# Nanobody variants against an ACT domain-containing protein

The target is an ACT domain-containing protein from Candidatus Bipolaricaulota.

Target sequence: MKEFSFILGNNPGALAEISEALGAEHVNLEAVAGVTVLDEGVIAIVTDNPDKTRKVLRAKEVEFEEREALVMAMPHQPGQLASILGRLADEGINVLSCYCTVEKNQIVFTVDKVDRAKAIFRIP

Starting nanobody, numbered sequentially rather than by an antibody scheme: EVQLVESGGGVVQPGGSLRLSCAASGFSLSLYNMYWYRQAAGIERELIASISSRGSANYVKSVKGRFTISRDNSENTMYLQMNSLRAEDTGLYYCAKRRPLPLLVLDLGSERYLYWGQGTLVTVSS

Backbone model:
């Protein structure tokens, strides 16, 4: 799956407009994370349709980067995130982003060594 | 492709004025905070002014009251009006925009996370 990351200025409603445009194209948000840092919104999304997502962001003239996203099962139990992060750390893999999906018991990672992380977690 | 092209630099006398332009392409200025930096010979680039996506401007103390940042979203262009220029204002002036980031980037002040133009030279000399 693809993570789309982008920066938006301090403009209320900017993310809502993007979400509305994705909805109009029948694109589901599988995961979303956003924080304000230094008066800028740092946003990441995962959707069910990367091609339409790319089209919407370009039409809105939003500059973005794409990364391969690892969407993985994470059982709702104590210590599961620590186990996943520990295995990445043991292999010297940096986590670039980490956030929950809309559906339960799933988590998104983006990492610097994608193929290595796929091998560790047996992702095709 | 994001591109930023600065222009309007030149040689002026102390007390003079210049207006710098930053033509942007590959993104809509209306969505982003934008920045002016300057670099004097032998020192690091310094932030001097910023303008939010909503038009709110901020300045460092050394330029406040003398410089005015503005933009024209219809022309996709940012400006820096520089008045009461001083010798210490001499340097290469850059406009900048923050590039997309992963969520766990902790050093947002780093120049590695900005797009820059090529710069426009301002020389204030008597």
């Amino acid at each position: 799956m693809k993570e789309f990351s982008f920066i938006l200025g301090n403009n209320p409603g900017a993310l809502a407009e993007i979400s509305e445009a994705l909805g109009a194209e029948h694109v589901n948000l599988e995961a979303v994370a956003g924080v304000t840092v230094l008066d800028e919104g740092v946003i990441a999304i995962v959707t069910d349709n990367p091609d339409k997502t790319r089209k919407v962001l370009r039409a809105k003239e939003v500059e973005f980067e794409e990364r391969e996203a690892l969407v993985m099962a994470m059982p709702h139990q104590p210590g599961q995130l620590a186990s996943i992060l520990g295995r990445l750390a043991d292999e010297g893999i940096n986590v670039l982003s980490c956030y929950c999906t809309v559906e339960k018991n799933q988590i998104v990672f983006t990492v610097d060594k994608v193929d290595r992380a796929k091998a560790i977690f047996r992702i095709p | 492709e994001v591109q930023l092209v600065e222009s309007g630099g030149g040689v002026v006398q102390p007390g003079g004025s210049l207006r710098l332009s930053c033509a942007a392409s590959g993104f809509s200025l209306s969505l982003y905070n934008m920045y002016w930096y300057r670099q004097a010979a032998g020192i690091e680039r310094e932030l001097i002014a910023s303008i939010s996506s909503r038009g709110s401007a901020n300045y460092v103390k050394s330029v406040k009251g003398r410089f005015t940042i503005s933009r024209d979203n219809s022309e996709n262009t940012m400006y820096l009006q520089m008045n009461s220029l001083r010798a210490e204002d001499t340097g290469l002036y850059y406009c900048a925009k923050r590039r997309p980031l992963p969520l766990l980037v902790l050093d947002l002040g780093s120049e590695r996370y900005l797009y820059w133009g090529q710069g426009t030279l301002v020389t204030v000399s008597s």

All structures and outcomes here come from computation, so the rankings reflect predicted interfaces and not measured affinities.

## Arg99 to Tyr

Changing the binder's Arg99 to Tyr in CDR3 is predicted to be damaging. Arginine forms a salt bridge with target Glu65, which neutral tyrosine cannot reproduce. The variant has no reliable modelled placement, however, so the cause remains uncertain. The starting sequence remains the working design.

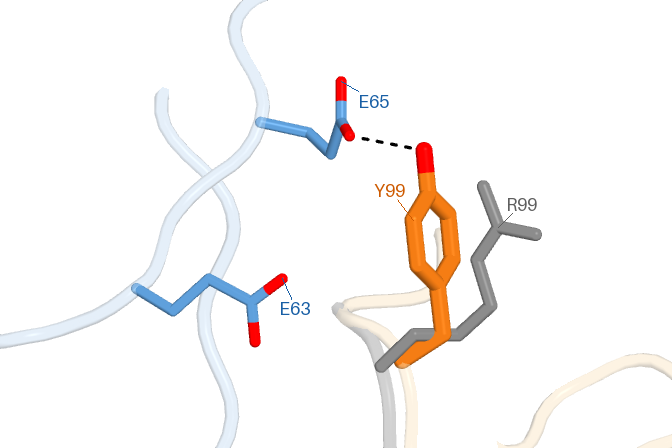
Arg99 to Tyr, with the old side chain gray, the new one orange, and target Glu63 and Glu65 blue. Throughout, dashed lines are the polar contacts of just the one model drawn; the discussion ignores those that don't recur across predictions.

## Arg54 to Asp

In CDR2, Arg54 to Asp is predicted to be neutral. Arginine rests against target loop residues Asn10 and Asn11, whereas aspartate only grazes Asn10. Binder Ser53 gains a hydrogen bond to the target's Asn11 backbone, which may compensate. Charge seems to matter little here, and Arg54 stays.

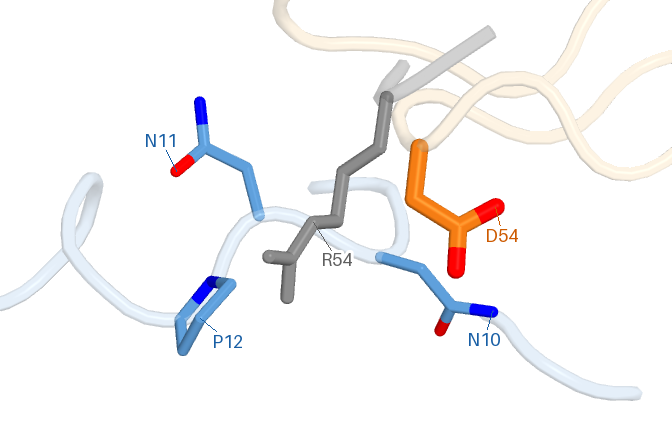
Arg54 to Asp beside target Asn10, Asn11 and Pro12.

## Asn33 to Lys and Pro100 to Arg

The variant combining Asn33 to Lys in CDR1 with Pro100 to Arg in CDR3 ranks lower and is set aside. Asn33 hydrogen-bonds to the backbone of target Asp39 and touches Glu40, while Pro100 lies along target Glu63, Phe64 and Glu65. Long, flexible cations may fit poorly despite the nearby acids, but their contacts cannot be modelled reliably.

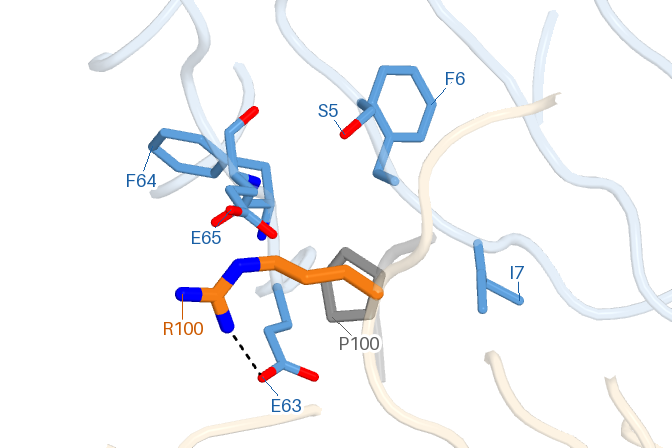
Pro100 to Arg with target Ser5 through Ile7 and Glu63 through Glu65.

## Phe27 to Arg and Leu103 to Met

Together, Phe27 to Arg in CDR1 and Leu103 to Met in CDR3 are expected to reduce affinity. Phe27 only brushes target Glu61. Leu103 nestles among target strand residues Val42, Ala44, Ser97 and Tyr99 and pairs its backbone with Leu96. The variant's placement is uncertain, either change could be responsible, and neither is kept.

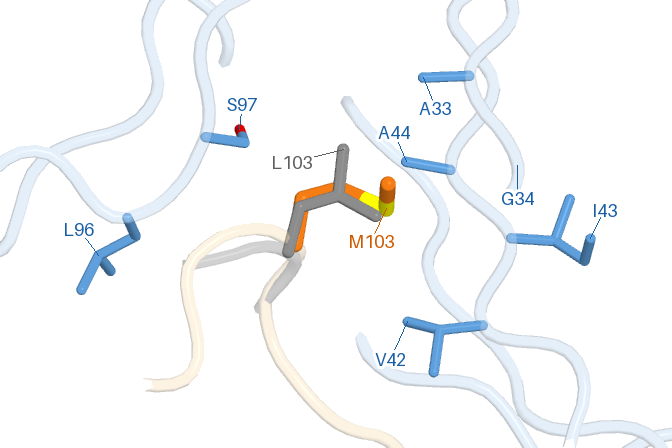
Leu103 to Met among target Ala33, Val42, Ala44, Leu96 and Ser97.

## Phe27 to Glu

Made alone, Phe27 to Glu is predicted to be deleterious, so phenylalanine stays. Its faint contact with target Glu61 does not explain the result, and no dependable complex emerges. The ring may support the shape of CDR1, or the new carboxylate may be repelled by the target's acids.

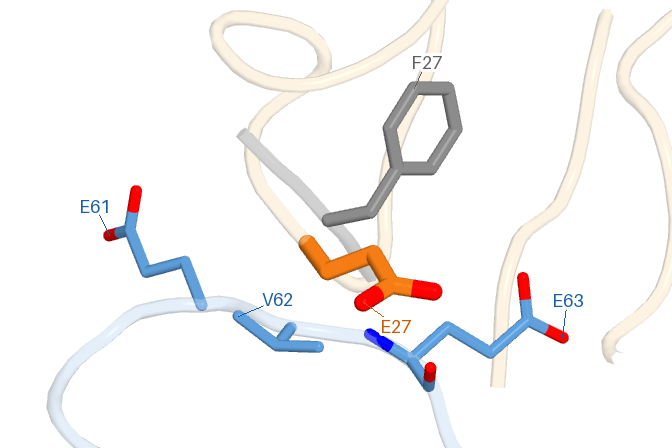
Phe27 to Glu near target Glu61, Val62 and Glu63.

## Leu101 to Val

Shortening CDR3's Leu101 to Val is predicted to boost binding, and the change enters the working design. Leucine leans on target Ile7, whereas valine meets Val42. Both partners are hydrophobic strand residues, so the gain may come from a better fit of the compact, beta-branched side chain.

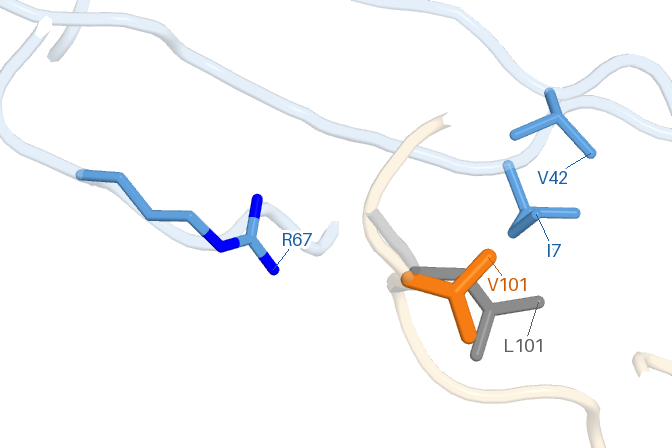
Leu101 to Val with target Ile7, Val42 and Arg67.

## Ser28 to Asn and Leu108 to Ile

Ser28 to Asn in CDR1, paired with Leu108 to Ile in CDR3, is predicted to be advantageous. Both are carried forward.

Position 28 goes from touching target Glu61 to sharing a backbone hydrogen bond with it, a bond also present in the starting design. Ile108 covers target Val37 and Leu38 as leucine does, and binder Leu31 loses contact with target Val62. These small shifts do not clearly explain the gain.

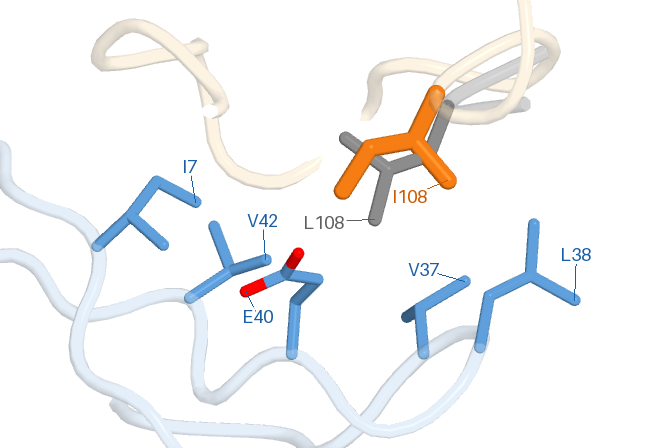
Leu108 to Ile beside target Ile7, Val37, Leu38, Glu40 and Val42.

## Leu31 to Val and Asn33 to Met

Two CDR1 changes, Leu31 to Val and Asn33 to Met, are predicted to diminish binding sharply and are dropped. Val31 keeps the backbone hydrogen bond with target Gly9. Met33 still touches target Glu40 but lacks asparagine's hydrogen bonds to that residue and the Asp39 backbone.

Elsewhere, binder Tyr32 gains contact with target Ile7 and binder Arg99 bridges to Glu65, while binder Val101 leaves Val42. Losing the polar amide is a plausible cost, although the smaller residue at 31 may contribute.

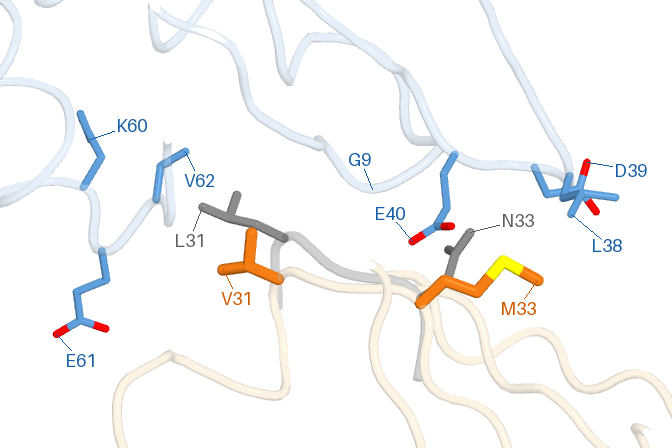
Leu31 to Val and Asn33 to Met with target Gly9, Asp39, Glu40 and Val62.

## Leu103 to Glu and Leu104 to Ile

With Leu103 to Glu and Leu104 to Ile in CDR3, the variant ranks far lower, and both leucines stay. Each hydrogen-bonds through its backbone to that of target Leu96. Leu103 sits among target Ala33, Val42, Ala44, Ser97 and Tyr99, and Leu104 lies over Val95 through Ser97.

Burying a carboxylate in this largely nonpolar site would probably be costly. The variant cannot be placed with confidence, though, and isoleucine may also disturb the backbone pairing.

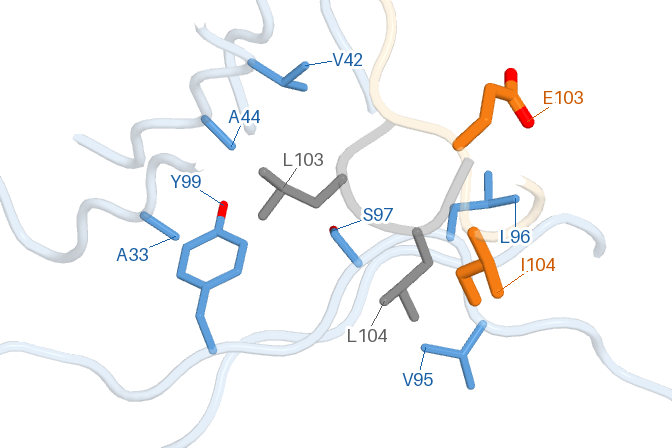
Leu103 to Glu and Leu104 to Ile, laid onto the earlier design's pose, with target Val42, Ala44, Leu96 and Tyr99.

## Arg99 to Tyr in the updated working design

In this background, the binder's Arg99 to Tyr is again expected to reduce affinity and is not kept. Both residues merely skim target Ile7 and Glu63, so a lost salt bridge cannot be the general explanation. The effect may be indirect: binder Asn33 loses its hydrogen bond to target Glu40, and binder Val101 its contact with Val42.

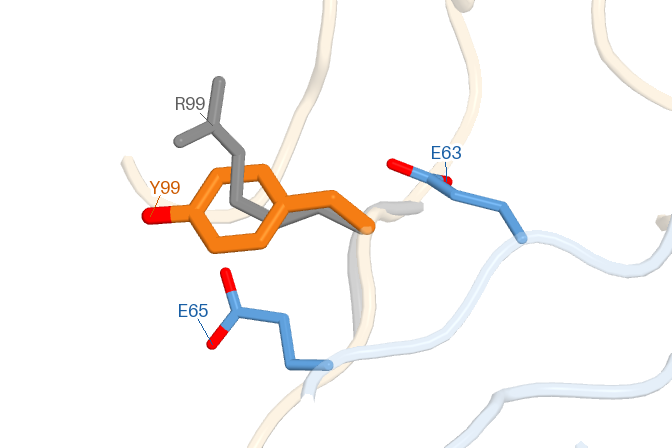
Arg99 to Tyr near target Glu63 and Glu65.

## Ile108 to Thr and Tyr115 to Phe

The CDR3 pair Ile108 to Thr and Tyr115 to Phe is predicted to be tolerated, leaving the working design unchanged. The smaller threonine hardly reaches target Val37, Leu38 and Val42. Phenylalanine, lacking the hydroxyl, loses tyrosine's hydrogen bond and contact with target Glu63. Binder Asn33 also loses its bond to target Glu40. Apparently these contacts are dispensable here.

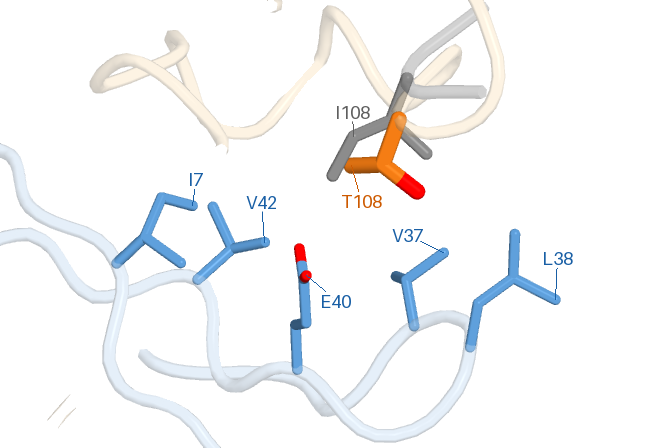
Ile108 to Thr with target Val37, Leu38 and Val42.

## Leu31 to Asn

Changing CDR1's Leu31 to Asn is predicted to be damaging, so leucine is retained. The backbone bond with target Gly9 survives, and binder Tyr32 gains contact with target Ile7. However, binder Asn28 loses its backbone bond with target Glu61, and target Glu40 loses a hydrogen bond from binder Asn33 and packing from Arg98. A small polar residue may seat the loop less well.

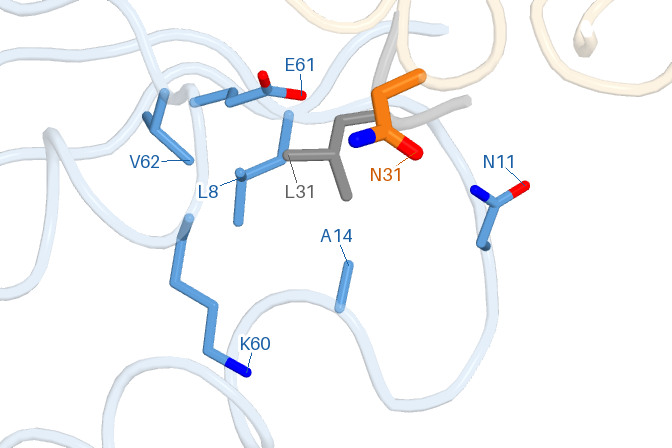
Leu31 to Asn among target Leu8, Ala14, Lys60 and Val62.

## Asn33 to Lys

On its own, Asn33 to Lys ranks lower and is discarded. Lysine still lies against target Glu40, but trades the hydrogen bonds to Glu40 and the Asp39 backbone for one to the Leu38 backbone. Binder Tyr32 gains contact with target Ile7, while binder Val101 loses Val42. A short amide's geometry seems to suit this acidic loop better than a complementary charge does.

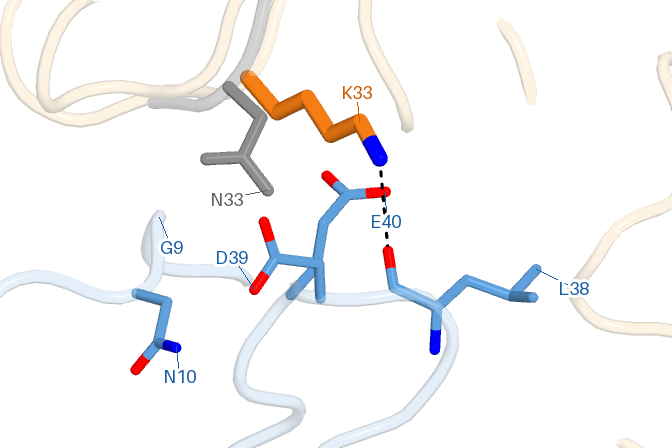
Asn33 to Lys beside target Leu38, Asp39 and Glu40.

## Tyr35 to Thr

Tyr35 to Thr in CDR1 is predicted to be neutral and is not adopted. Tyrosine hydrogen-bonds to target Glu40, whereas the shorter threonine makes no lasting contact. Binder Asn33 also disengages from Glu40, and binder Val101 from target Val42. The contacts do not explain why these losses cost so little.

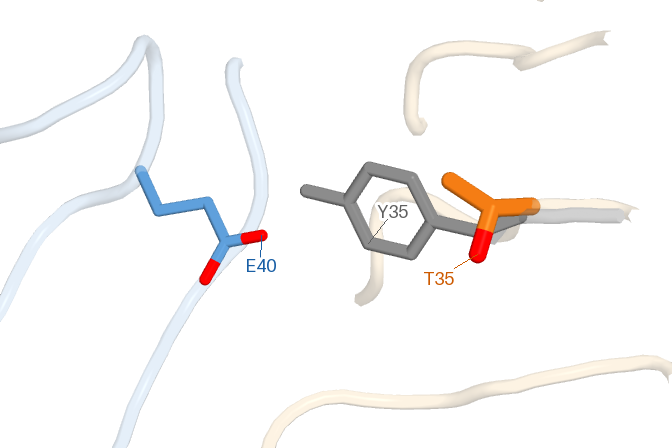
Tyr35 to Thr with target Glu40.

## Leu31 to Tyr

Enlarging CDR1's Leu31 to Tyr is expected to enhance affinity, and this variant becomes the working design. The backbone bond with target Gly9 persists. Tyrosine additionally contacts target Leu8, Val62 and the helical residues Ala14 and Lys60, and hydrogen-bonds to Glu17. Binder Arg54 also gains contact with target Asn11.

The ring appears to fill space that leucine, valine and asparagine leave open, while carrying a hydroxyl to a polar partner.

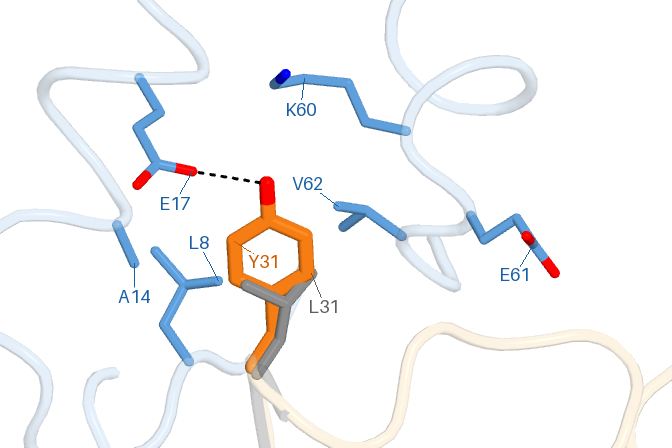
Leu31 to Tyr among target Leu8, Ala14, Glu17, Lys60 and Val62.

## Ile108 to Leu and Leu114 to Phe

Combining Ile108 to Leu with Leu114 to Phe in CDR3 leaves the ranking about the same, and neither is kept. Leu108 preserves the contacts with target Val37 and Leu38 and adds Glu40. Neither residue at 114 engages the target consistently. The outcome fits an exchange of similar side chains at 108 and a change away from the contacts.

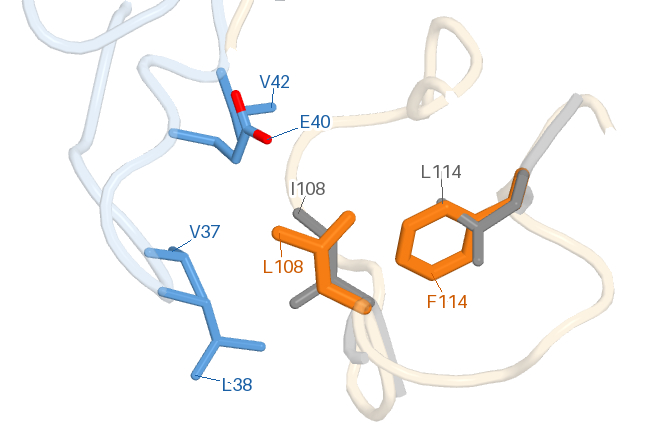
Ile108 to Leu and Leu114 to Phe with target Val37, Leu38, Glu40 and Val42.

## Val101 to Asp

Val101 to Asp in CDR3 is predicted to be severely deleterious, so valine stays. Valine touches target Val42, while the aspartate variant has no trustworthy bound arrangement. Since leucine and valine both find nonpolar partners here, the likely penalty is removing water from a charge in hydrophobic surroundings.

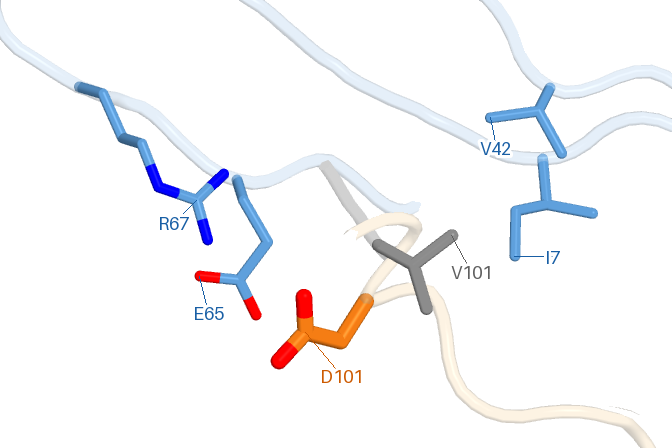
Val101 to Asp near target Ile7, Val42, Glu65 and Arg67.

## Ile108 to Phe and Tyr115 to Lys

Ile108 to Phe together with Tyr115 to Lys is predicted to be beneficial, and both CDR3 changes are kept. Phenylalanine extends the contact from target Val37 and Leu38 to Ile7, Glu40 and Val42. Lysine stays against target Glu63 and replaces tyrosine's hydrogen bond with a salt bridge.

Binder Leu103 gains a backbone hydrogen bond to target Ser97, while binder Arg98 loses its salt bridge with Glu40 and binder Val101 its contact with Val42. Broader hydrophobic coverage and charge pairing could each contribute, but their effects are not separated.

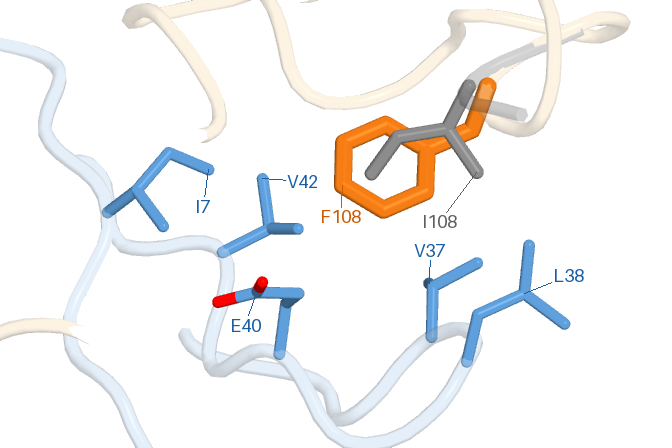
Ile108 to Phe with target Ile7, Val37, Leu38, Glu40 and Val42.

## The resulting design

The best design overall ranks far higher than the start and has a confidently predicted interface. It carries Ser28 to Asn, Leu31 to Tyr, Leu101 to Val, Leu108 to Phe and Tyr115 to Lys.

Final sequence: EVQLVESGGGVVQPGGSLRLSCAASGFNLSYYNMYWYRQAAGIERELIASISSRGSANYVKSVKGRFTISRDNSENTMYLQMNSLRAEDTGLYYCAKRRPVPLLVLDFGSERYLKWGQGTLVTVSS

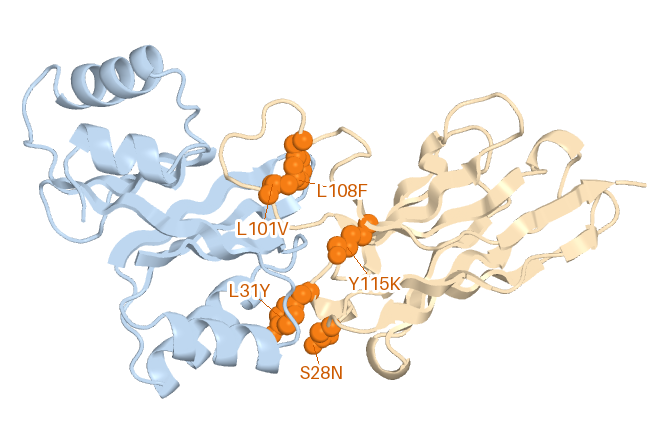
The whole final complex, with the target pale blue, the binder pale orange, and side chains that differ from the start as orange spheres.

## What this target wants from a binder

The predictions favor a hydrophobic CDR3 against the target's strands: a compact nonpolar residue at 101, and leucines at 103 and 104 whose backbones pair with target Leu96. Binder Phe108 and Lys115 are favored as a pair, the ring covering the patch around target Val37 and the amine meeting Glu63.

In CDR1, they favor tyrosine at 31, combining nonpolar contact with a hydrogen bond to target Glu17, and a short amide at 33 facing target Asp39 and Glu40. Binder Phe27 and Arg99 are preferred to the replacements tried, for less clear reasons, while positions 35, 54 and 114 appear more forgiving.

The predictions disfavor aspartate at 101, asparagine at 31 and lysine at 33. Judging from paired changes only, glutamate at 103, methionine at 33 and arginine at 100 are also best avoided. Even beside the target's acidic residues, positive charge appears useful only where the side chain fits.